# Nanobody variants against an archaeal ArnR1-like protein

The target was an ArnR1-like winged helix-turn-helix domain-containing protein from Archaea.

Target sequence: MCGERGFLRRSRFEIIGEILSLATNGARKTSIVYRANLNFNVVNKYLNLLIQEGLISPAAGSTGKFKITKKGLEFLEAYKNLKTVAKNL

Starting nanobody binder, numbered sequentially rather than by an antibody scheme: QVQLVESGGALVQPGGSLRLSCAASGRTLTRYDMRWYRQAPGKEREWVAYIFWRILVPPYEDSVKGRFTISRDDARNTVYLQMNSLKPEDTAVYYCAAVRYSYGQETIYWGQGTQVTVSS

All structures and binding outcomes below were computed rather than measured.

## P58L

The first design, P58L in the binder's CDR2, was predicted to diminish binding sharply. The proline had only grazed target N48 and Q52, yet the leucine variant could not be placed reliably on the target. Proline restricts the backbone, so its role may have been to hold its neighbors in position.

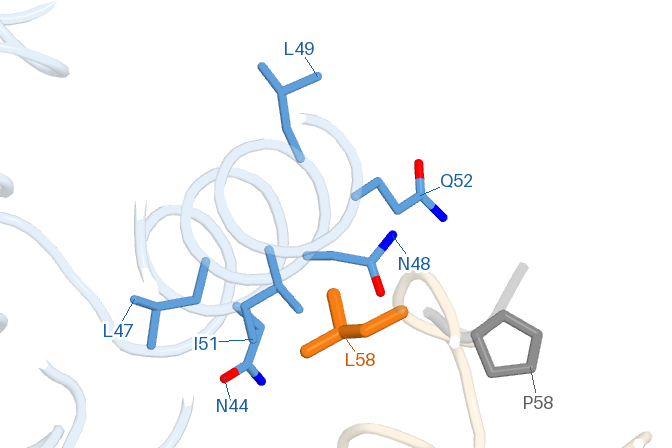
Binder edit P58L overlaid on the parent pose near target N48, I51 and Q52, with the old side chain in gray, the new one in orange and target residues in blue. In every panel, a dashed line is a polar contact in that particular model; the text counts only contacts that most of the models share.

## F52Y, P59L and I108E

Combining F52Y and P59L in CDR2 with I108E in CDR3 was computed to be highly unfavorable. Binder F52 had nestled among target K29, N44, L47, N48, I51 and F66, while P59 rested on target I51 and I108 skimmed the target's S62–G64 loop. The variant gave no dependable complex, and the loss could not be assigned to one edit.

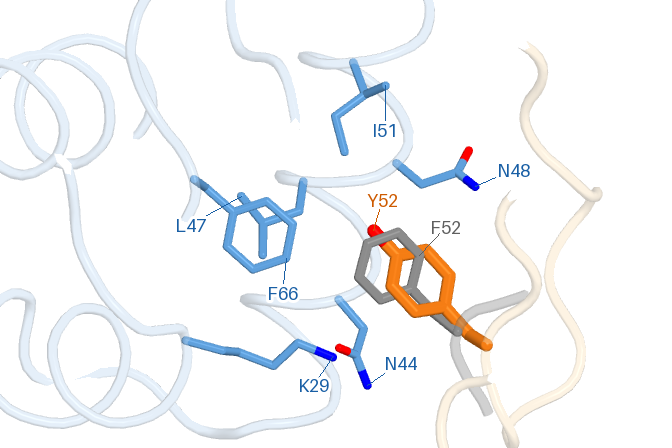
Binder edit F52Y among target K29, N44, L47, N48, I51 and F66.

## W53K

The CDR2 edit W53K left predicted binding essentially unchanged and was not kept. Tryptophan had lightly touched target N41 and N44, whereas lysine made a backbone hydrogen bond to N44, and binder E106 gained contact with target T30. The aromatic ring thus appeared dispensable.

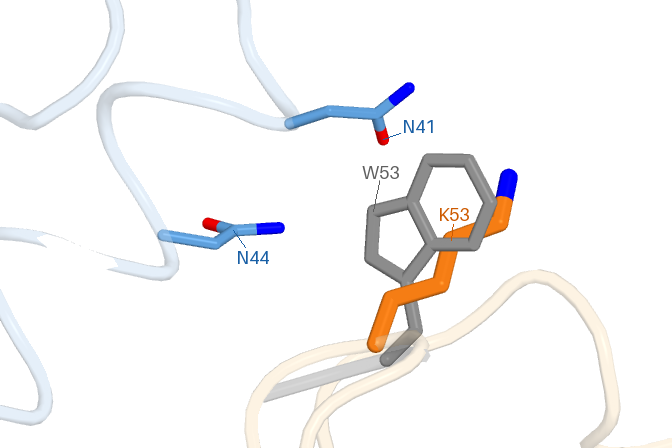
Binder edit W53K beside target N41 and N44.

## F52L

On its own, F52L was predicted to diminish binding greatly. The broad contact of phenylalanine, spanning target K29, the N44–I51 helical stretch and F66, gave way to an uncertain binding mode. In this parent sequence, the smaller leucine perhaps left too much of that surface uncovered.

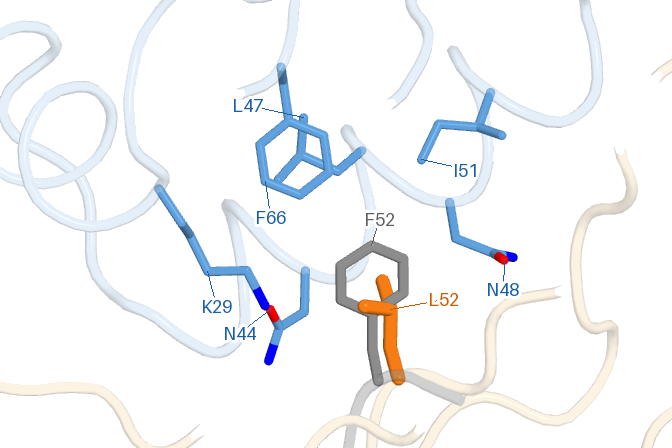
Binder edit F52L with target K29, N44, L47, N48, I51 and F66.

## Y50R, R54Q and G104E

A design carrying Y50R and R54Q in CDR2 and G104E in CDR3 was computed to be strongly unfavorable. Binder Y50 had lain against target P58 and F66, while R54 and G104 had scarcely reached target N41 and T30, respectively. No reliable complex emerged. Placing a charge on the nonpolar patch under Y50 was a plausible cause, although that edit was not tested alone.

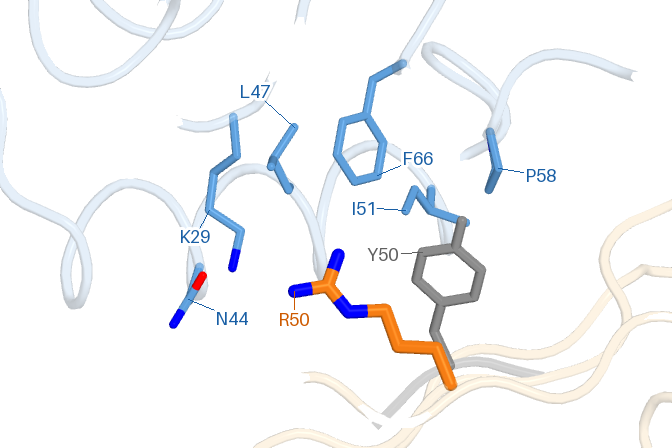
Binder edit Y50R overlaid on the parent pose near target I51, P58 and F66.

## R35M, R54T and P58V

Together, R35M in CDR1 and R54T and P58V in CDR2 were predicted to diminish binding severely. The original contacts were all marginal: R35 with target G64, R54 with target N41, and binder P58 with target N48 and Q52. These did little to explain why the variant lacked a well-defined pose, though removing the proline may again have disturbed the loop.

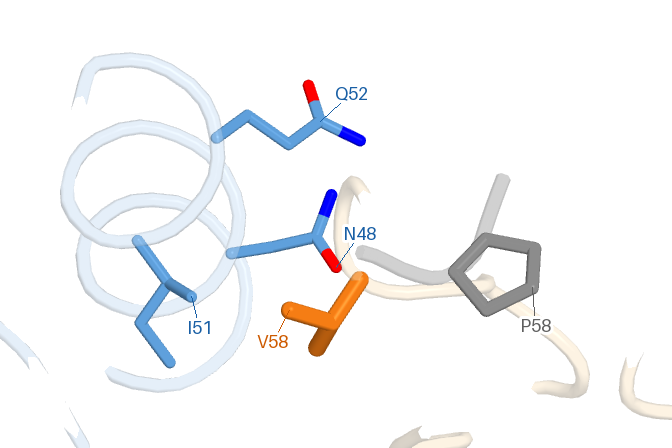
Binder edit P58V superimposed on the parent pose beside target N48, I51 and Q52.

## Y50M, F52I and I55N

The CDR2 edits Y50M, F52I and I55N were computed to be very unfavorable as a group. Binder Y50 and F52 had shared target F66, and I55 had leaned on target N44, K45 and N48. The variant's position was unresolved, possibly because both aromatic rings and an adjacent hydrophobic side chain were removed at once.

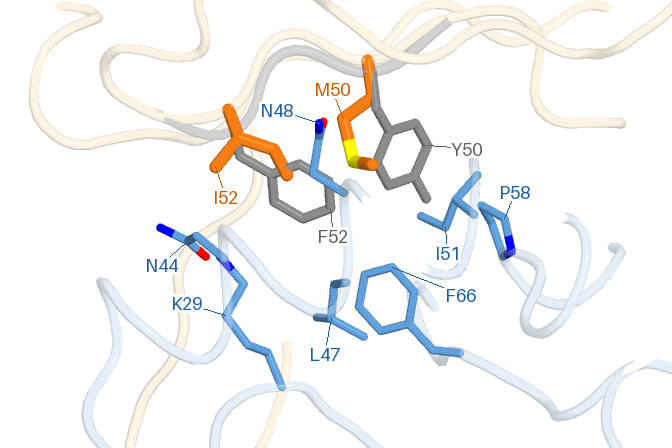
Binder edits F52I and Y50M overlaid on the parent pose near target L47, I51, P58 and F66.

## Y101W

Enlarging a CDR3 aromatic residue through Y101W was predicted to diminish binding markedly. Tyrosine had fitted against target K29, T30 and F40, but the tryptophan design yielded no trustworthy arrangement. The larger ring may have been difficult to accommodate there.

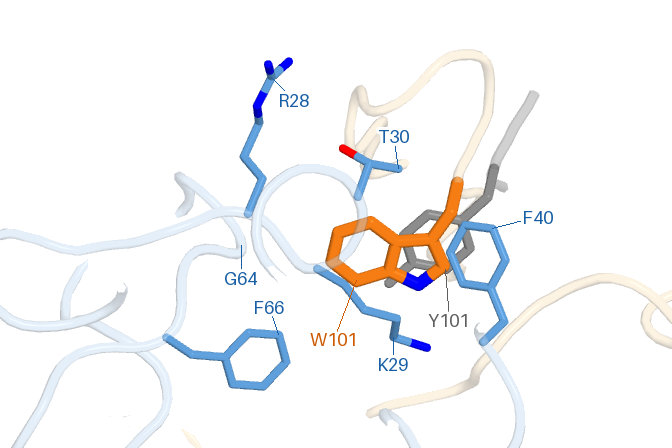
Binder edit Y101W superimposed on the parent pose near target K29, T30 and F40.

## G104K

The CDR3 edit G104K was predicted to boost binding. Glycine had made only glancing contact with target T30, whereas lysine packed against target Y34. The methylene chain of lysine can lie along an aromatic ring while its charge stays solvated, which may explain the gain. G104K was carried into the parent sequence.

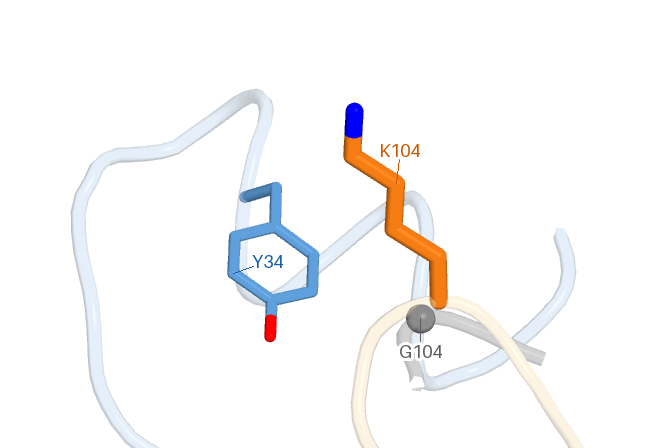
Binder edit G104K beside target Y34.

## D33S, F52Y and P59L

Adding D33S in CDR1 along with F52Y and P59L was computed to be highly unfavorable. Binder D33 had formed a salt bridge with target K29, which neutral serine cannot reproduce, and F52 and P59 had both touched target I51. The variant could not be confidently positioned. Because F52Y and P59L had also appeared in an earlier unfavorable design, the cost of D33S itself remained unknown.

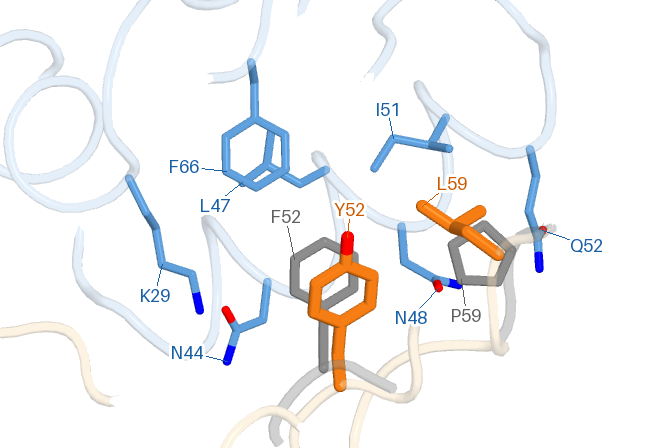
Binder edits F52Y and P59L overlaid on the parent pose near target K29, N48, I51, Q52 and F66.

## Y101W in the presence of K104

Repeated in the parent sequence containing K104, Y101W was again predicted to diminish binding, though less severely. Tryptophan kept the contacts with target T30 and F40 but lost that with K29. Binder E106 gained packing against target T30, while K104 parted from target Y34, suggesting that the bulkier ring had shifted CDR3.

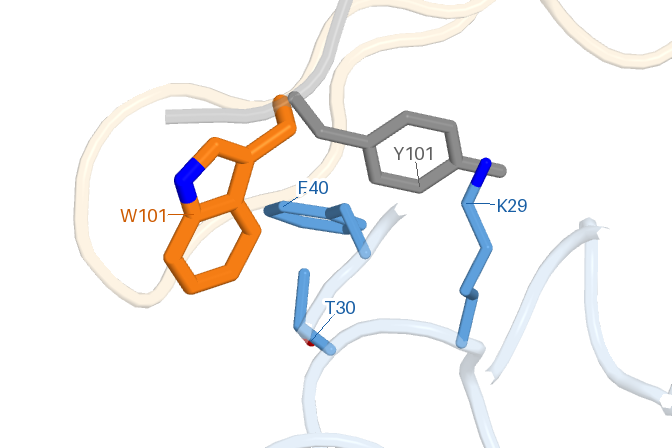
Binder edit Y101W with target K29, T30 and F40.

## E106H

The single CDR3 edit E106H was computed to be strongly unfavorable. Glutamate had rested against target R28, and with histidine no credible complex was obtained. A negative charge probably suited this basic part of the target, where R28 adjoins K29, better than a largely neutral ring did.

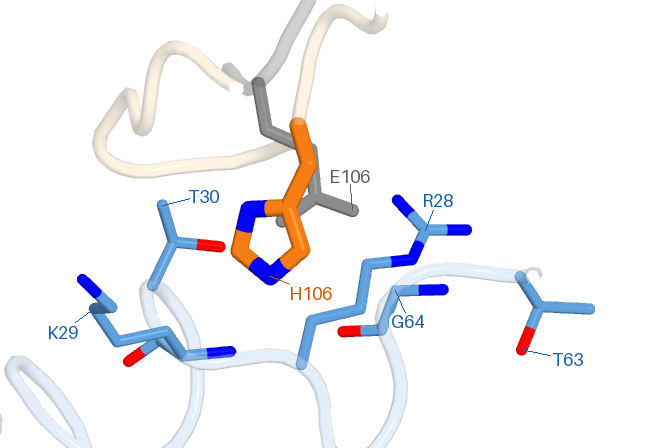
Binder edit E106H superimposed on the parent pose near target R28, K29 and T30.

## F52R, P59A and K104R

The combination of F52R, P59A and K104R was predicted to diminish binding drastically. It altered the binder residues covering target L47, I51, F66 and Y34, and left the binding mode undetermined. Burying arginine in the partly hydrophobic site of F52 seemed the likeliest penalty, but the effects could not be separated.

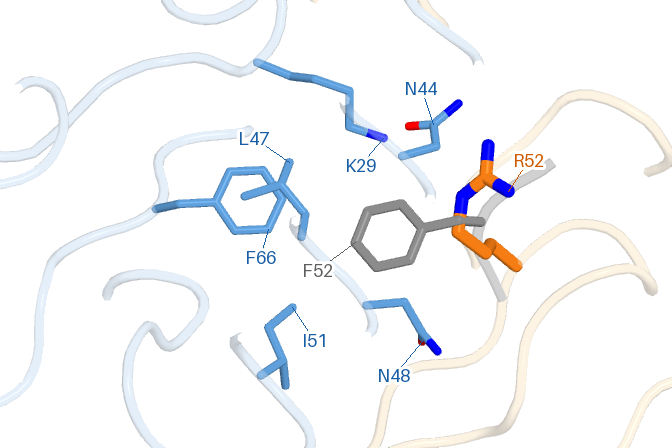
Binder edit F52R among target K29, N44, L47, N48, I51 and F66.

## R35S, F52L and I108L

A design with R35S in CDR1, F52L in CDR2 and I108L in CDR3 was predicted to boost binding greatly, and all three edits entered the parent sequence. Binder L52 retained target N44, L47 and N48 but gave up K29, I51 and F66. The gains centered on target T63. Binder L108 packed against it, where isoleucine had merely brushed target S62, and S35 touched it lightly, where arginine had skimmed target G64 and F66. Binder Y37 also packed against T63 and hydrogen-bonded to the target's S62 backbone, while binder Y50 hydrogen-bonded to T63.

Shortening residue 35 may have let this target loop settle against the nanobody, although no edit could be credited individually. Since F52L alone had been very unfavorable in the starting sequence, its effect was apparently altered or outweighed by the other differences.

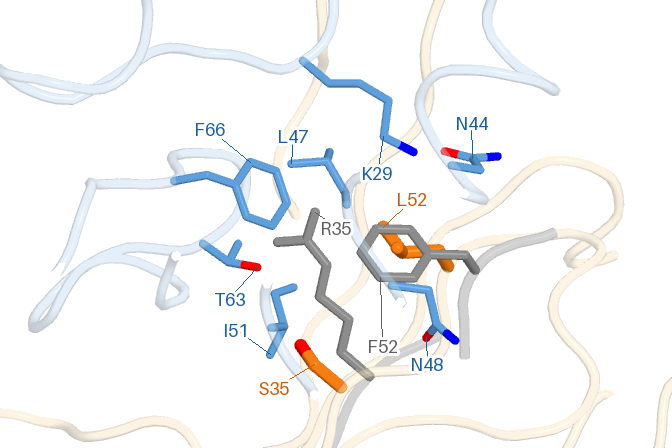
Binder edits F52L and R35S with target N44, L47, N48, T63 and F66.

## Y50L

In the new parent sequence, Y50L was computed to be roughly neutral, and tyrosine was retained. Leucine still met target F66 but lacked tyrosine's packing against target P58 and its hydrogen bonds to T63 and the G64 backbone. Binder W47 lost its hydrogen bond to target S57, and E106 exchanged a salt bridge with target R28 for a hydrogen bond to the T30 backbone. The contacts did not readily explain such tolerance, though hydrophobic cover of F66 may have sufficed.

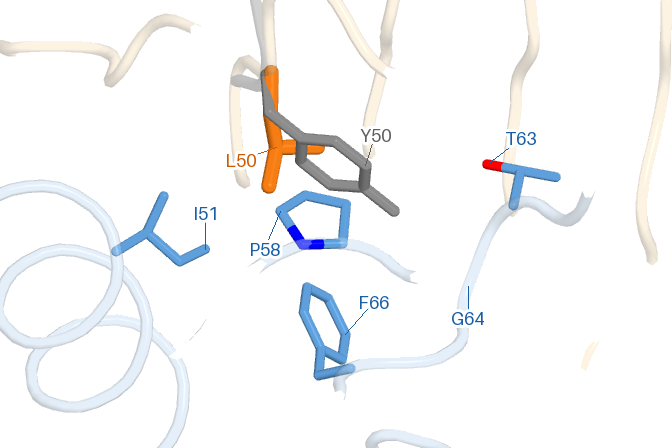
Binder edit Y50L beside target P58, T63, G64 and F66.

## S35Q

Lengthening the CDR1 side chain with S35Q was predicted to diminish binding sharply. Like serine, glutamine made only slight contact with target T63. However, binder Y37 no longer packed against target S62, and Y50 lost its hydrogen bonds to target T63 and G64. The longer residue probably displaced the target loop, supporting the idea that serine helped by leaving room.

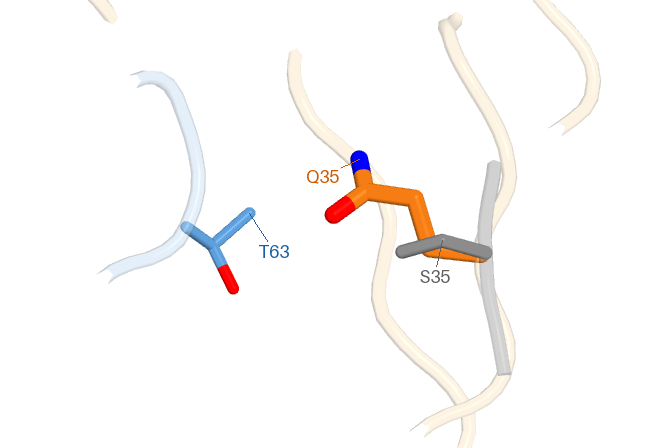
Binder edit S35Q next to target T63.

## P58R

The binder edit P58R was computed to be very unfavorable. Proline had lain at the fringe of target N48 and Q52, and arginine found no consistent partner. Binder V57 also lost its backbone hydrogen bonds to those target residues, and P59 lost its packing against Q52. Together with the leucine and valine designs, this suggested that the proline shaped CDR2 so that its neighbors could engage the helix.

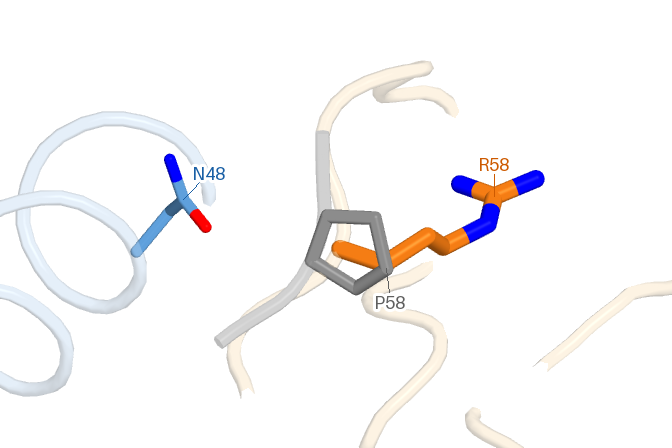
Binder edit P58R near target N48.

## L52H

Introducing histidine into CDR2 through L52H was predicted to diminish binding severely. Leucine had sat against target N44, L47 and N48, whereas the variant had no dependable placement. A polar ring was presumably a poor match for L47, in keeping with the unfavorable combinations that had put tyrosine or arginine here.

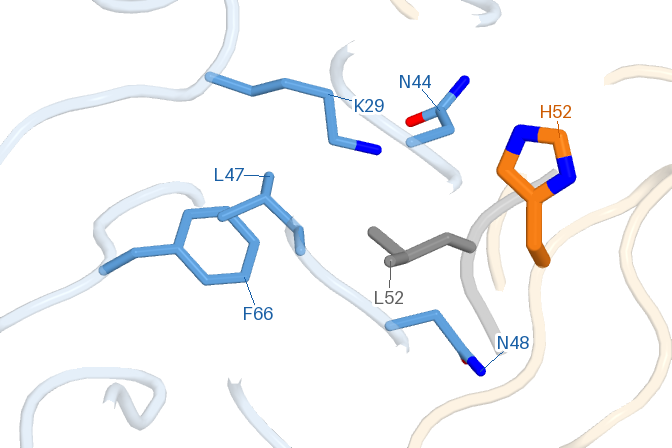
Binder edit L52H among target K29, N44, L47, N48 and F66.

## W53G

Removing a CDR2 side chain with W53G was computed to be favorable, and the edit was kept. In this parent sequence, W53 had made a backbone hydrogen bond to target N44, which glycine only brushed. Binder R54 also lost a hydrogen bond to target N41, but L52 gained contact with target F66. Since lysine had been neutral here in the starting sequence, the benefit may have come from the backbone freedom of glycine, allowing L52 to seat more fully.

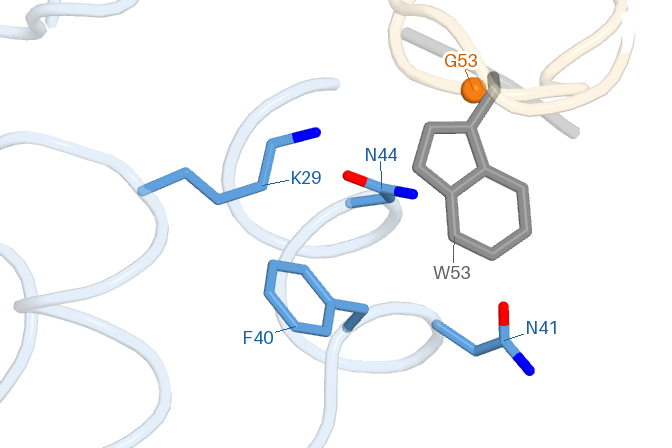
Binder edit W53G with target K29, F40, N41 and N44.

## The resulting design and the target's preferences

The best design overall combined R35S, F52L, W53G, G104K and I108L. It was computed to be far more favorable than the starting nanobody, and its interface was predicted with confidence.

Final sequence: QVQLVESGGALVQPGGSLRLSCAASGRTLTRYDMSWYRQAPGKEREWVAYILGRILVPPYEDSVKGRFTISRDDARNTVYLQMNSLKPEDTAVYYCAAVRYSYKQETLYWGQGTQVTVSS

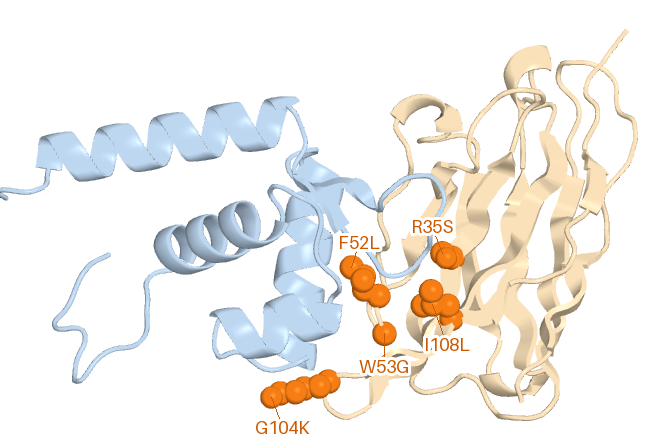
The whole final complex, with the target in pale blue, the binder in pale orange and side chains that differ from the start as orange spheres.

Along the target's N44–Q52 helical stretch and nearby strands, the predictions favored hydrophobic packing from binder W47, L52, I55 and P59, with tyrosine or leucine at position 50 covering target F66. Loop shape appeared to matter as well: binder P58 seemed to support the backbone hydrogen bonds of V57, and glycine was preferred at position 53.

At the target's A60–G64 loop, the favored binder had a small residue at position 35 and surrounded target T63 with Y37, Y50, A97, V99, L108 and W110, while the backbone of binder R45 paired with that of target G61. Around target R28, K29, T30 and F40, the predictions favored a binder with acidic D33 and E106 and a tyrosine at position 101, along with a lysine at position 104 to reach target Y34.

The single edits computed to be unfavorable argued against replacing binder P58, or placing glutamine at position 35, histidine at 52 or 106, or tryptophan at 101. Evidence against arginine at 50 or 52 and against removing D33 came only from combined edits. Leucine at 52 was favored only in designs that also carried S35, K104 and L108, so the predictions supported keeping those residues together.